The target was the large ribosomal subunit protein uL11m from Protostomia.

Target sequence: MSKAAGKLKSMKKVVEKVNHTTKLRTNIPAGQAVAGPPLGPMLGQRGINIATFCKDFNERTKDIKEGIPLPCRIRVTSDRSYELVIHSPPATFLFKQAAGIQRGAMYPGKETSGKITFKHLYEIAQIKIQDPPNALLSLEQMCQMLVGVAKTCGIEIVRNLDAEEYGQFLEERAQVVEAQRKELEEKREAKMLRTG

Starting minibinder sequence: DSEEFISLLGVLIELGPDKEEMKELAEEAKKVFPKASEEERAELIEAMYNLYLVIRWYQVFGIITEKEFEKRAKEAIEKIREKIEEIKKNQ

Here is the predicted structure of the unmutated complex.
Amino acid sequence: MSKAAGKLKSMKKVVEKVNHTTKLRTNIPAGQAVAGPPLGPMLGQRGINIATFCKDFNERTKDIKEGIPLPCRIRVTSDRSYELVIHSPPATFLFKQAAGIQRGAMYPGKETSGKITFKHLYEIAQIKIQDPPNALLSLEQMCQMLVGVAKTCGIEIVRNLDAEEYGQFLEERAQVVEAQRKELEEKREAKMLRTG
Amino acid sequence: DSEEFISLLGVLIELGPDKEEMKELAEEAKKVFPKASEEERAELIEAMYNLYLVIRWYQVFGIITEKEFEKRAKEAIEKIREKIEEIKKNQ
Repeated sequence: MSKAAGKLKSMKKVVEKVNHTTKLRTNIPAGQAVAGPPLGPMLGQRGINIATFCKDFNERTKDIKEGIPLPCRIRVTSDRSYELVIHSPPATFLFKQAAGIQRGAMYPGKETSGKITFKHLYEIAQIKIQDPPNALLSLEQMCQMLVGVAKTCGIEIVRNLDAEEYGQFLEERAQVVEAQRKELEEKREAKMLRTG
Repeated sequence: DSEEFISLLGVLIELGPDKEEMKELAEEAKKVFPKASEEERAELIEAMYNLYLVIRWYQVFGIITEKEFEKRAKEAIEKIREKIEEIKKNQ
């Protein structure tokens, strides 16, 4: 009786240790996985050979332009081994590239940070739908999700985009971005004086 | 349908990696497209669109290296040739 109960507890403990596929979700820049923080400690805590992982990731991403953030899904198996799934770049990155901007809107819904065409939207959808979590979505469903992402970045989707008019928009946008930067710096300085 | 085909041809000739190869490919595609079945037309357009996307991934989104672009573009061009040959076989 107590020996049987002790064996059952022992079996549960072993099962819990074996049943430990630990998941890690992180973004790693293409070609730039390094052993240092923050990646090294996250892998080390999970028993993954850090050097092996970095070499593997950098080799797998050699065809992607270096530095592009790549969402990664890492699952630790029972034995210092891992499964690595690398997704396409974040939708926000792709939107910024298509719109020719580096920063989204500070006030989404009130300001437009950039513009893209519906053609761009479909092209981005074709990229993102290849990620395993999106495999069962239709292209239309993928586009609907991406419309929501564009709104969070302050990106407007239009039918046509004239290069000269958009170039003028981007020049005006750069002035708005600089004004916002100065306003934030002034608020920080004012706060320091009050608290200081 | 025919408008999409002509539009893709124009874009691929203008933006493709080798203008002479794209012009040659376009001429072959033009010969087979009018006589192709609807399914064959759709498959050919899909293959052409894949090449277009490879070009956009490189030129607009900047996702892949030039070396990888050249590799994928070559593979996409070969797929288009394969579809053209399939259509010719059925004529």

Every structure and binding outcome here was computed, not measured in an experiment.

The first trial made Arg56Gln in the binder's third helix and came out level with the starting design in the prediction. Arginine had formed a salt bridge with target Glu123, and glutamine hydrogen-bonded to the same residue, suggesting that a neutral partner could serve as well as a charged one. The starting design remained the incumbent, the best so far.

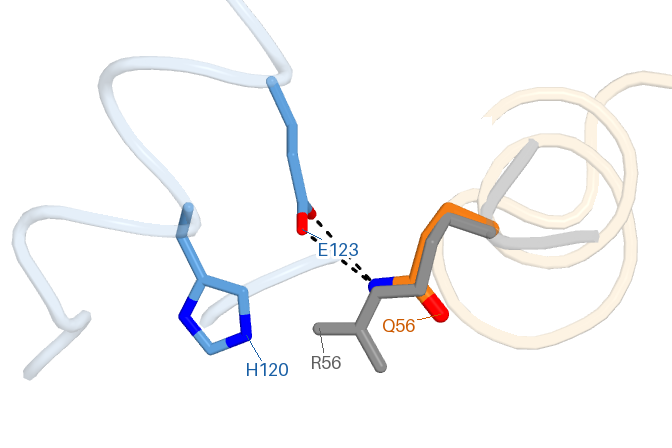
Arg56Gln beside target His120 and Glu123, with the old side chain in gray, the new one in orange and target residues in blue. Each close-up shows one of several predicted models, with close polar atoms joined by dashes; only those that persist from model to model count as bonds in the text.

Phe61Tyr, further along that helix, came out ahead in the prediction. Both rings lay against target Leu94, Ala98, Glu123, Ile124 and Ile127, and both residues made a backbone hydrogen bond to target Gln97. Tyrosine added a hydrogen bond to Glu123, so its likely advantage was satisfying a polar group while still covering a largely hydrophobic patch. This design became the incumbent.

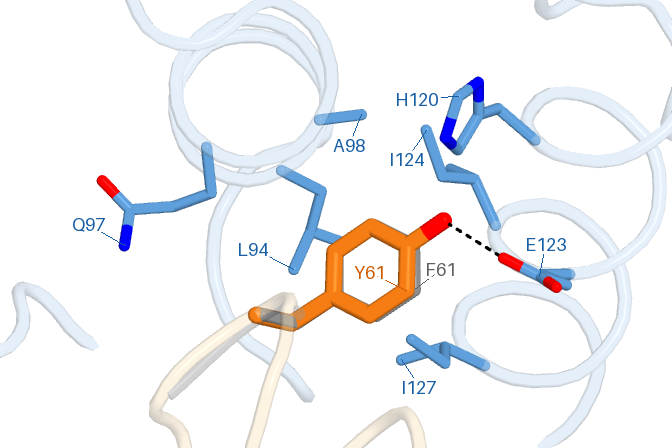
Phe61Tyr among target Leu94, Gln97, Ala98, His120, Glu123, Ile124 and Ile127.

Next, Arg56Gln/Trp57Met moved the design ahead in the prediction. Gln56 again traded the salt bridge with target Glu123 for a hydrogen bond, while methionine took over tryptophan's contact with target Ile127. A slimmer, flexible side chain may have fitted better there, although Trp57Met was never tested alone. Both substitutions were carried forward.

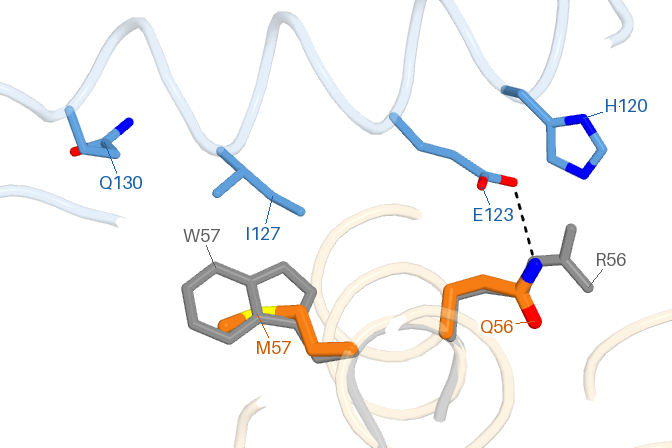
Arg56Gln/Trp57Met with target His120, Glu123, Ile127 and Gln130.

Gly62Tyr/Ile64Gln/Glu68Arg, spanning the following loop and the fourth helix, fell far behind in the prediction. In the incumbent, binder Gly62 and Ile64 only grazed the target, and Glu68 sat against the similarly charged target Asp63. Arginine might have relieved that repulsion, but the variant could not be placed reliably on the target, leaving no new contacts to explain the drop.

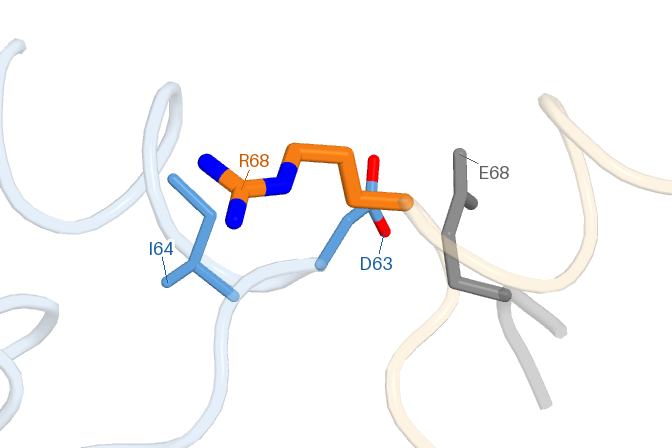
Glu68Arg near target Asp63 and Ile64, with the variant laid onto the earlier design's pose.

With Val60Gln/Glu68Asn, the design came out behind in the prediction. Binder Val60, in the third helix, had brushed target Gln97 and Ala98. The variant docked differently, with Gln60 against target Glu156 and Asn68 lacking the old contact with target Asp63. Either substitution could have prompted the move, and neither was kept.

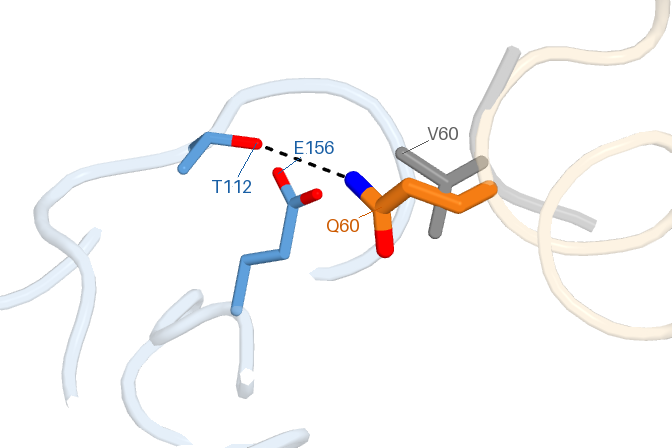
Val60Gln near target Thr112 and Glu156, with the old binder laid onto the new pose.

The prediction put Tyr49Val/Gly62Gln behind the incumbent. Tyr49, on the binder's third helix, had rested on target Tyr122 and Gln126, whereas valine scarcely reached Gln126. In the loop, Gln62 made only glancing contacts, much as glycine had. Lost aromatic packing was a plausible cause, though the pairing left that unproven.

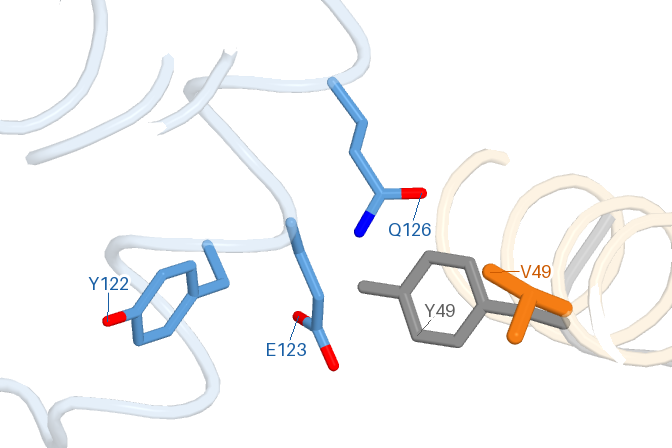
Tyr49Val with target Tyr122, Glu123 and Gln126.

Glu38Lys/Gln59Arg/Glu68Ala came out ahead in the prediction. Positions 38 and 59, in the third helix, had no lasting contact with the target before or after. Ala68 still touched target Asp63, but without glutamate's negative charge. Relief of that repulsion may have helped, as may the binder's overall shift toward positive charge. All three substitutions entered the incumbent.

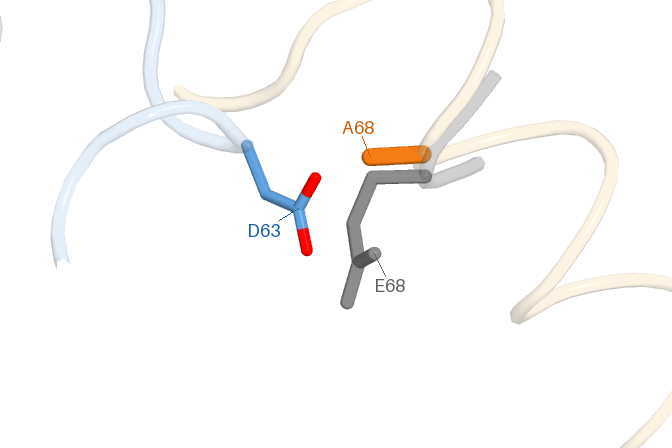
Glu68Ala beside target Asp63.

Tyr52Arg, in the third helix, landed behind in the prediction. Tyrosine had both hydrogen-bonded to target Glu123 and leaned against it. Arginine offered a salt bridge instead, and binder Tyr49 lost its contacts with target Tyr122 and Gln126. The charge pair apparently did not make up for the lost packing, and Tyr52 stayed.

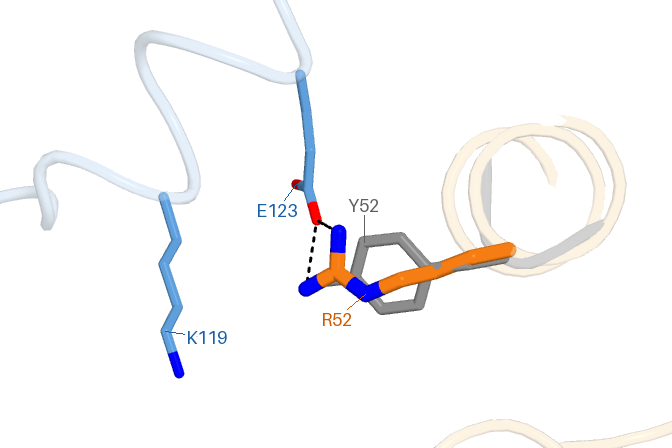
Tyr52Arg with target Lys119 and Glu123.

The Leu25Ile trial ended about even with the incumbent in the prediction. Neither side chain engaged the target from this position in the second helix, so a swap between similar hydrophobic residues presumably mattered little. Leucine was retained.

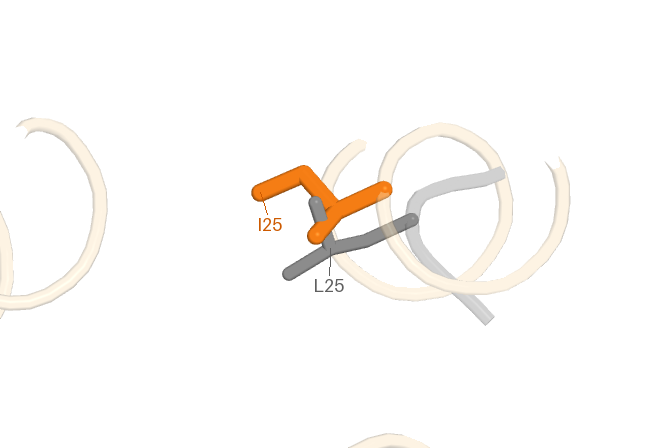
Leu25Ile, with no target residue near enough to draw.

Gln56His/Thr65Met came out far behind in the prediction. Histidine preserved glutamine's hydrogen bond and packing with target Glu123. In the loop, Met65 kept the backbone hydrogen bond to target Asp63 and added contacts with target Ile64 and Lys65, while binder Ile63 lost touch with target Pro89. These modest shifts did not readily explain so large a setback.

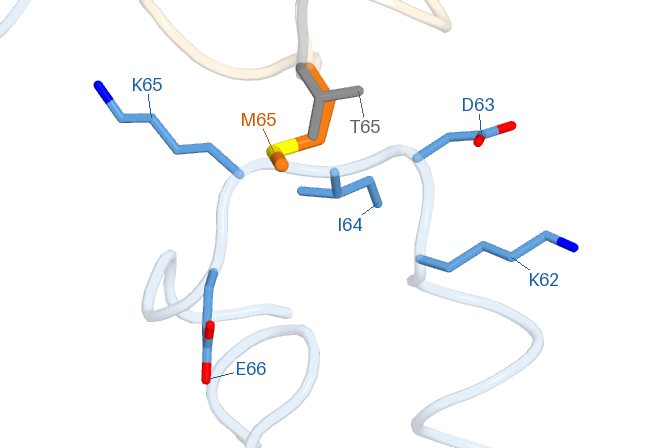
Thr65Met beside target Lys62, Asp63, Ile64, Lys65 and Glu66.

Leu53Ile/Tyr61Trp, both in the third helix, left the design far behind in the prediction. Leu53 had lain against target Glu123 and Gln126, and Tyr61 had covered the hydrophobic patch while hydrogen-bonding to target Glu123 and the backbone of target His120. No dependable pose emerged for the variant. Tryptophan may have been too bulky, or the beta-branched isoleucine may have sat poorly in the helix.

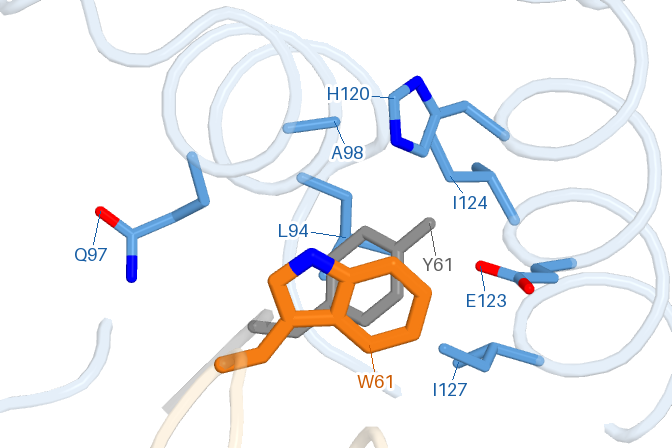
Tyr61Trp among target Leu94, Gln97, Ala98, His120, Glu123, Ile124 and Ile127.

For Tyr52Ser/Ile64Glu, the predicted result was far behind the incumbent, and the binder's placement was uncertain. Serine was probably too short to reproduce tyrosine's contacts with target Glu123. Glutamate, meanwhile, put a negative charge at a loop position that had skimmed target Asp63. The trial could not separate these possibilities.

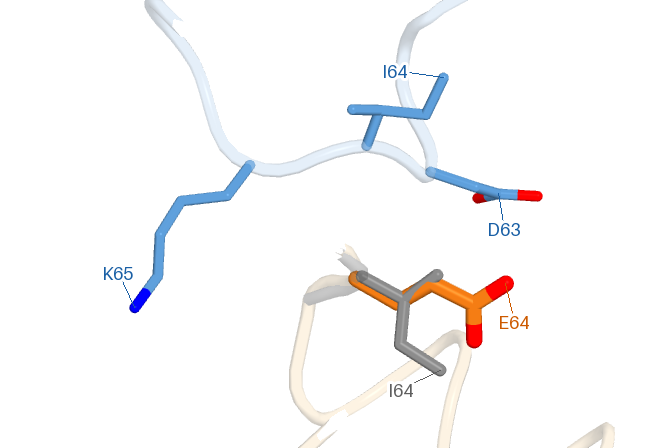
Binder Ile64Glu beside target Asp63, Ile64 and Lys65.

Tyr61Gln/Ala68Ser finished far behind in the prediction, with no trustworthy model of the complex. Glutamine could offer hydrogen bonds but had no ring to cover target Leu94, Ala98, Ile124 and Ile127. That seemed a likelier cause than the small change next to target Asp63, though neither substitution was isolated.

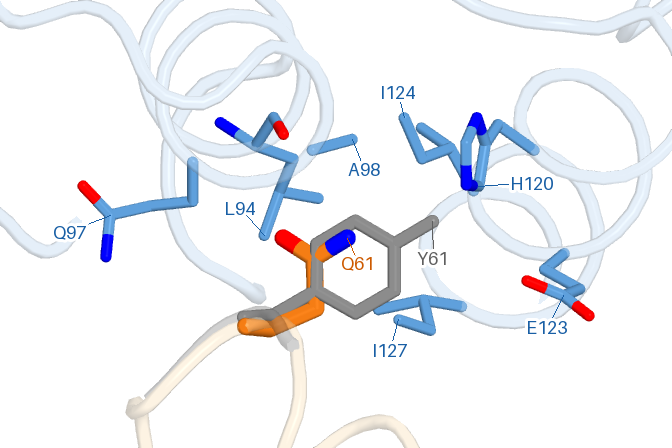
Tyr61Gln among target Leu94, Gln97, Ala98, His120, Glu123, Ile124 and Ile127.

On its own, Thr65Lys came out far behind in the prediction. Threonine had nestled against target Asp63, backbone bonded to backbone, while the lysine variant found no convincing pose despite its complementary charge. Together with the earlier methionine variant, this suggested that the loop preferred a short, beta-branched residue, perhaps to keep its backbone extended.

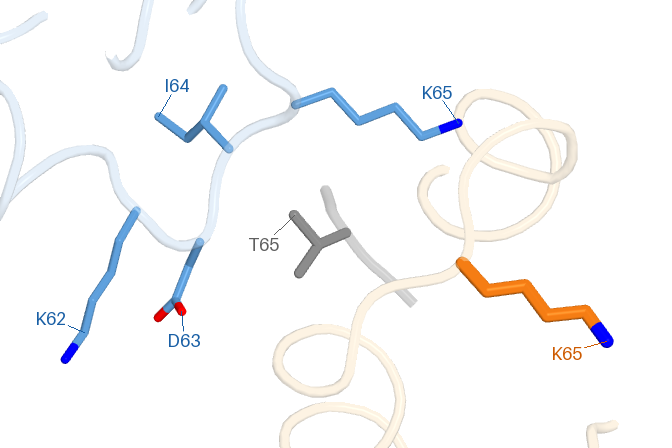
Thr65Lys near target Lys62, Asp63, Ile64 and Lys65, with the variant laid onto the earlier design's pose.

The prediction placed Leu53Asp/Ile55Val/Tyr61Pro far behind. The binder adopted another pose, in which positions 53 and 61 lost their steady target contacts and position 55 still had none. Aspartate may have been repelled by target Glu123, and proline both removed the aromatic ring and risked distorting the third helix.

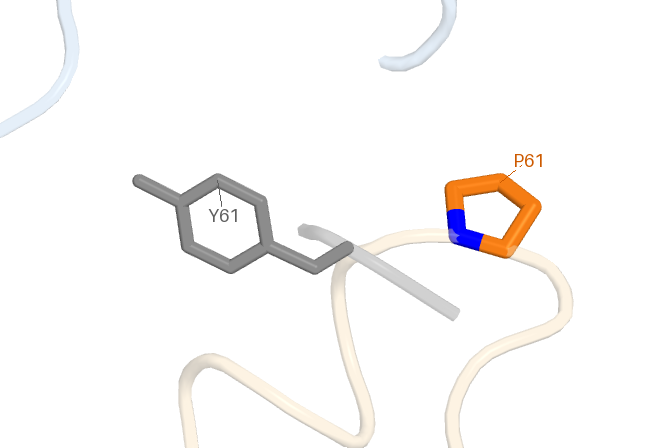
Tyr61Pro, with the old binder laid onto the new pose and no target residue near enough to draw.

Glu3Lys, in the first helix, made no real difference in the prediction. Neither residue held a contact with the target, suggesting that extra positive charge was of little use at this position. The incumbent was unchanged.

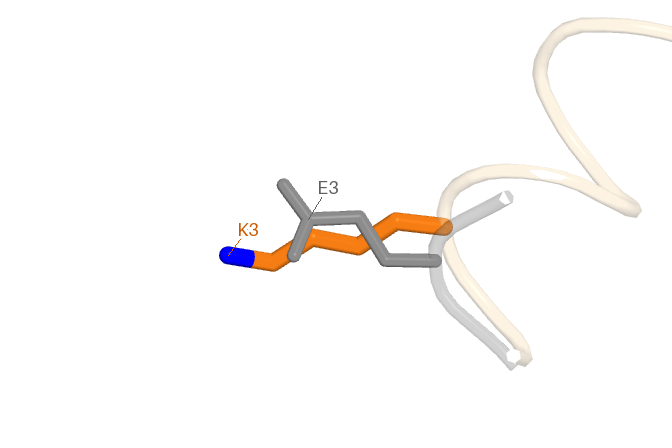
Glu3Lys, with no target residue close enough to show.

Tyr61Phe/Ile64Glu came out far behind in the prediction. Phenylalanine kept the ring's packing and the backbone bond to target Gln97, but gave up the hydrogen bonds to target Glu123 and His120. Binder Glu64, like isoleucine, only brushed the target loop, though it brought a like charge toward Asp63. Both the missing hydroxyl and the added acid may have contributed.

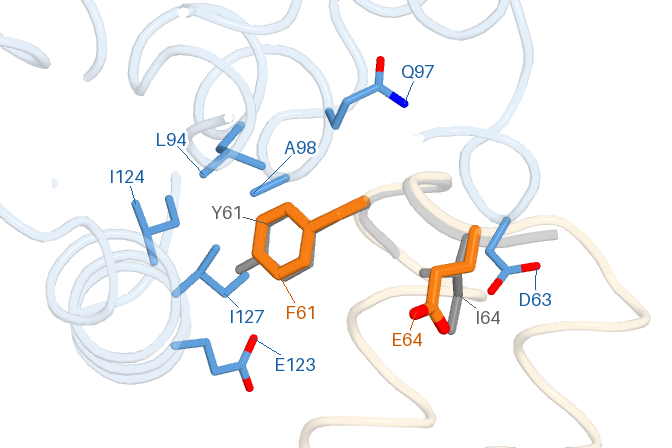
Tyr61Phe/Ile64Glu with target Asp63, Leu94, Gln97, Ala98, Glu123, Ile124 and Ile127.

The best design overall carried Glu38Lys/Arg56Gln/Trp57Met/Gln59Arg/Phe61Tyr/Glu68Ala. It came out far ahead of the starting design in the prediction, and its interface was modelled with confidence.

Final sequence: DSEEFISLLGVLIELGPDKEEMKELAEEAKKVFPKASKEERAELIEAMYNLYLVIQMYRVYGIITEKAFEKRAKEAIEKIREKIEEIKKNQ

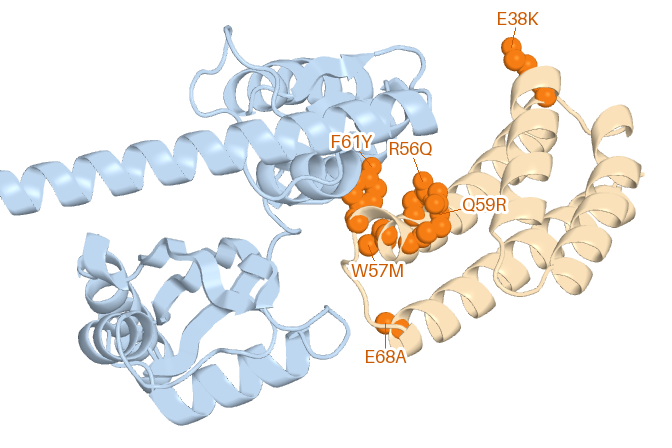
The whole final complex, with the target in pale blue, the binder in pale orange and side chains that differ from the start as orange spheres.

Against this target, the predictions favored a binder helix anchored by tyrosine at position 61, its ring covering target Leu94, Ala98, Ile124 and Ile127 and its hydroxyl reaching Glu123 and the His120 backbone. Around target Glu123, they favored packing combined with hydrogen bonds, supplied by binder Tyr52 and Gln56 and backed by the hydrophobic Leu53; salt bridges offered no advantage. Binder Met57 on target Ile127 and the aromatic binder Tyr49 on target Tyr122 and Gln126 completed that face.

Beside the helix, the favored design paired two loops through their backbones, binder Ile63 with target Lys65 and binder Thr65 with target Asp63, and had a small, uncharged alanine at binder position 68. The clearest things to avoid in the predictions were lysine at 65 and arginine at 52. Designs that replaced binder Tyr61, shortened Tyr49 or Tyr52, or put a polar or acidic residue at 64 also fell behind, although those substitutions always came with others.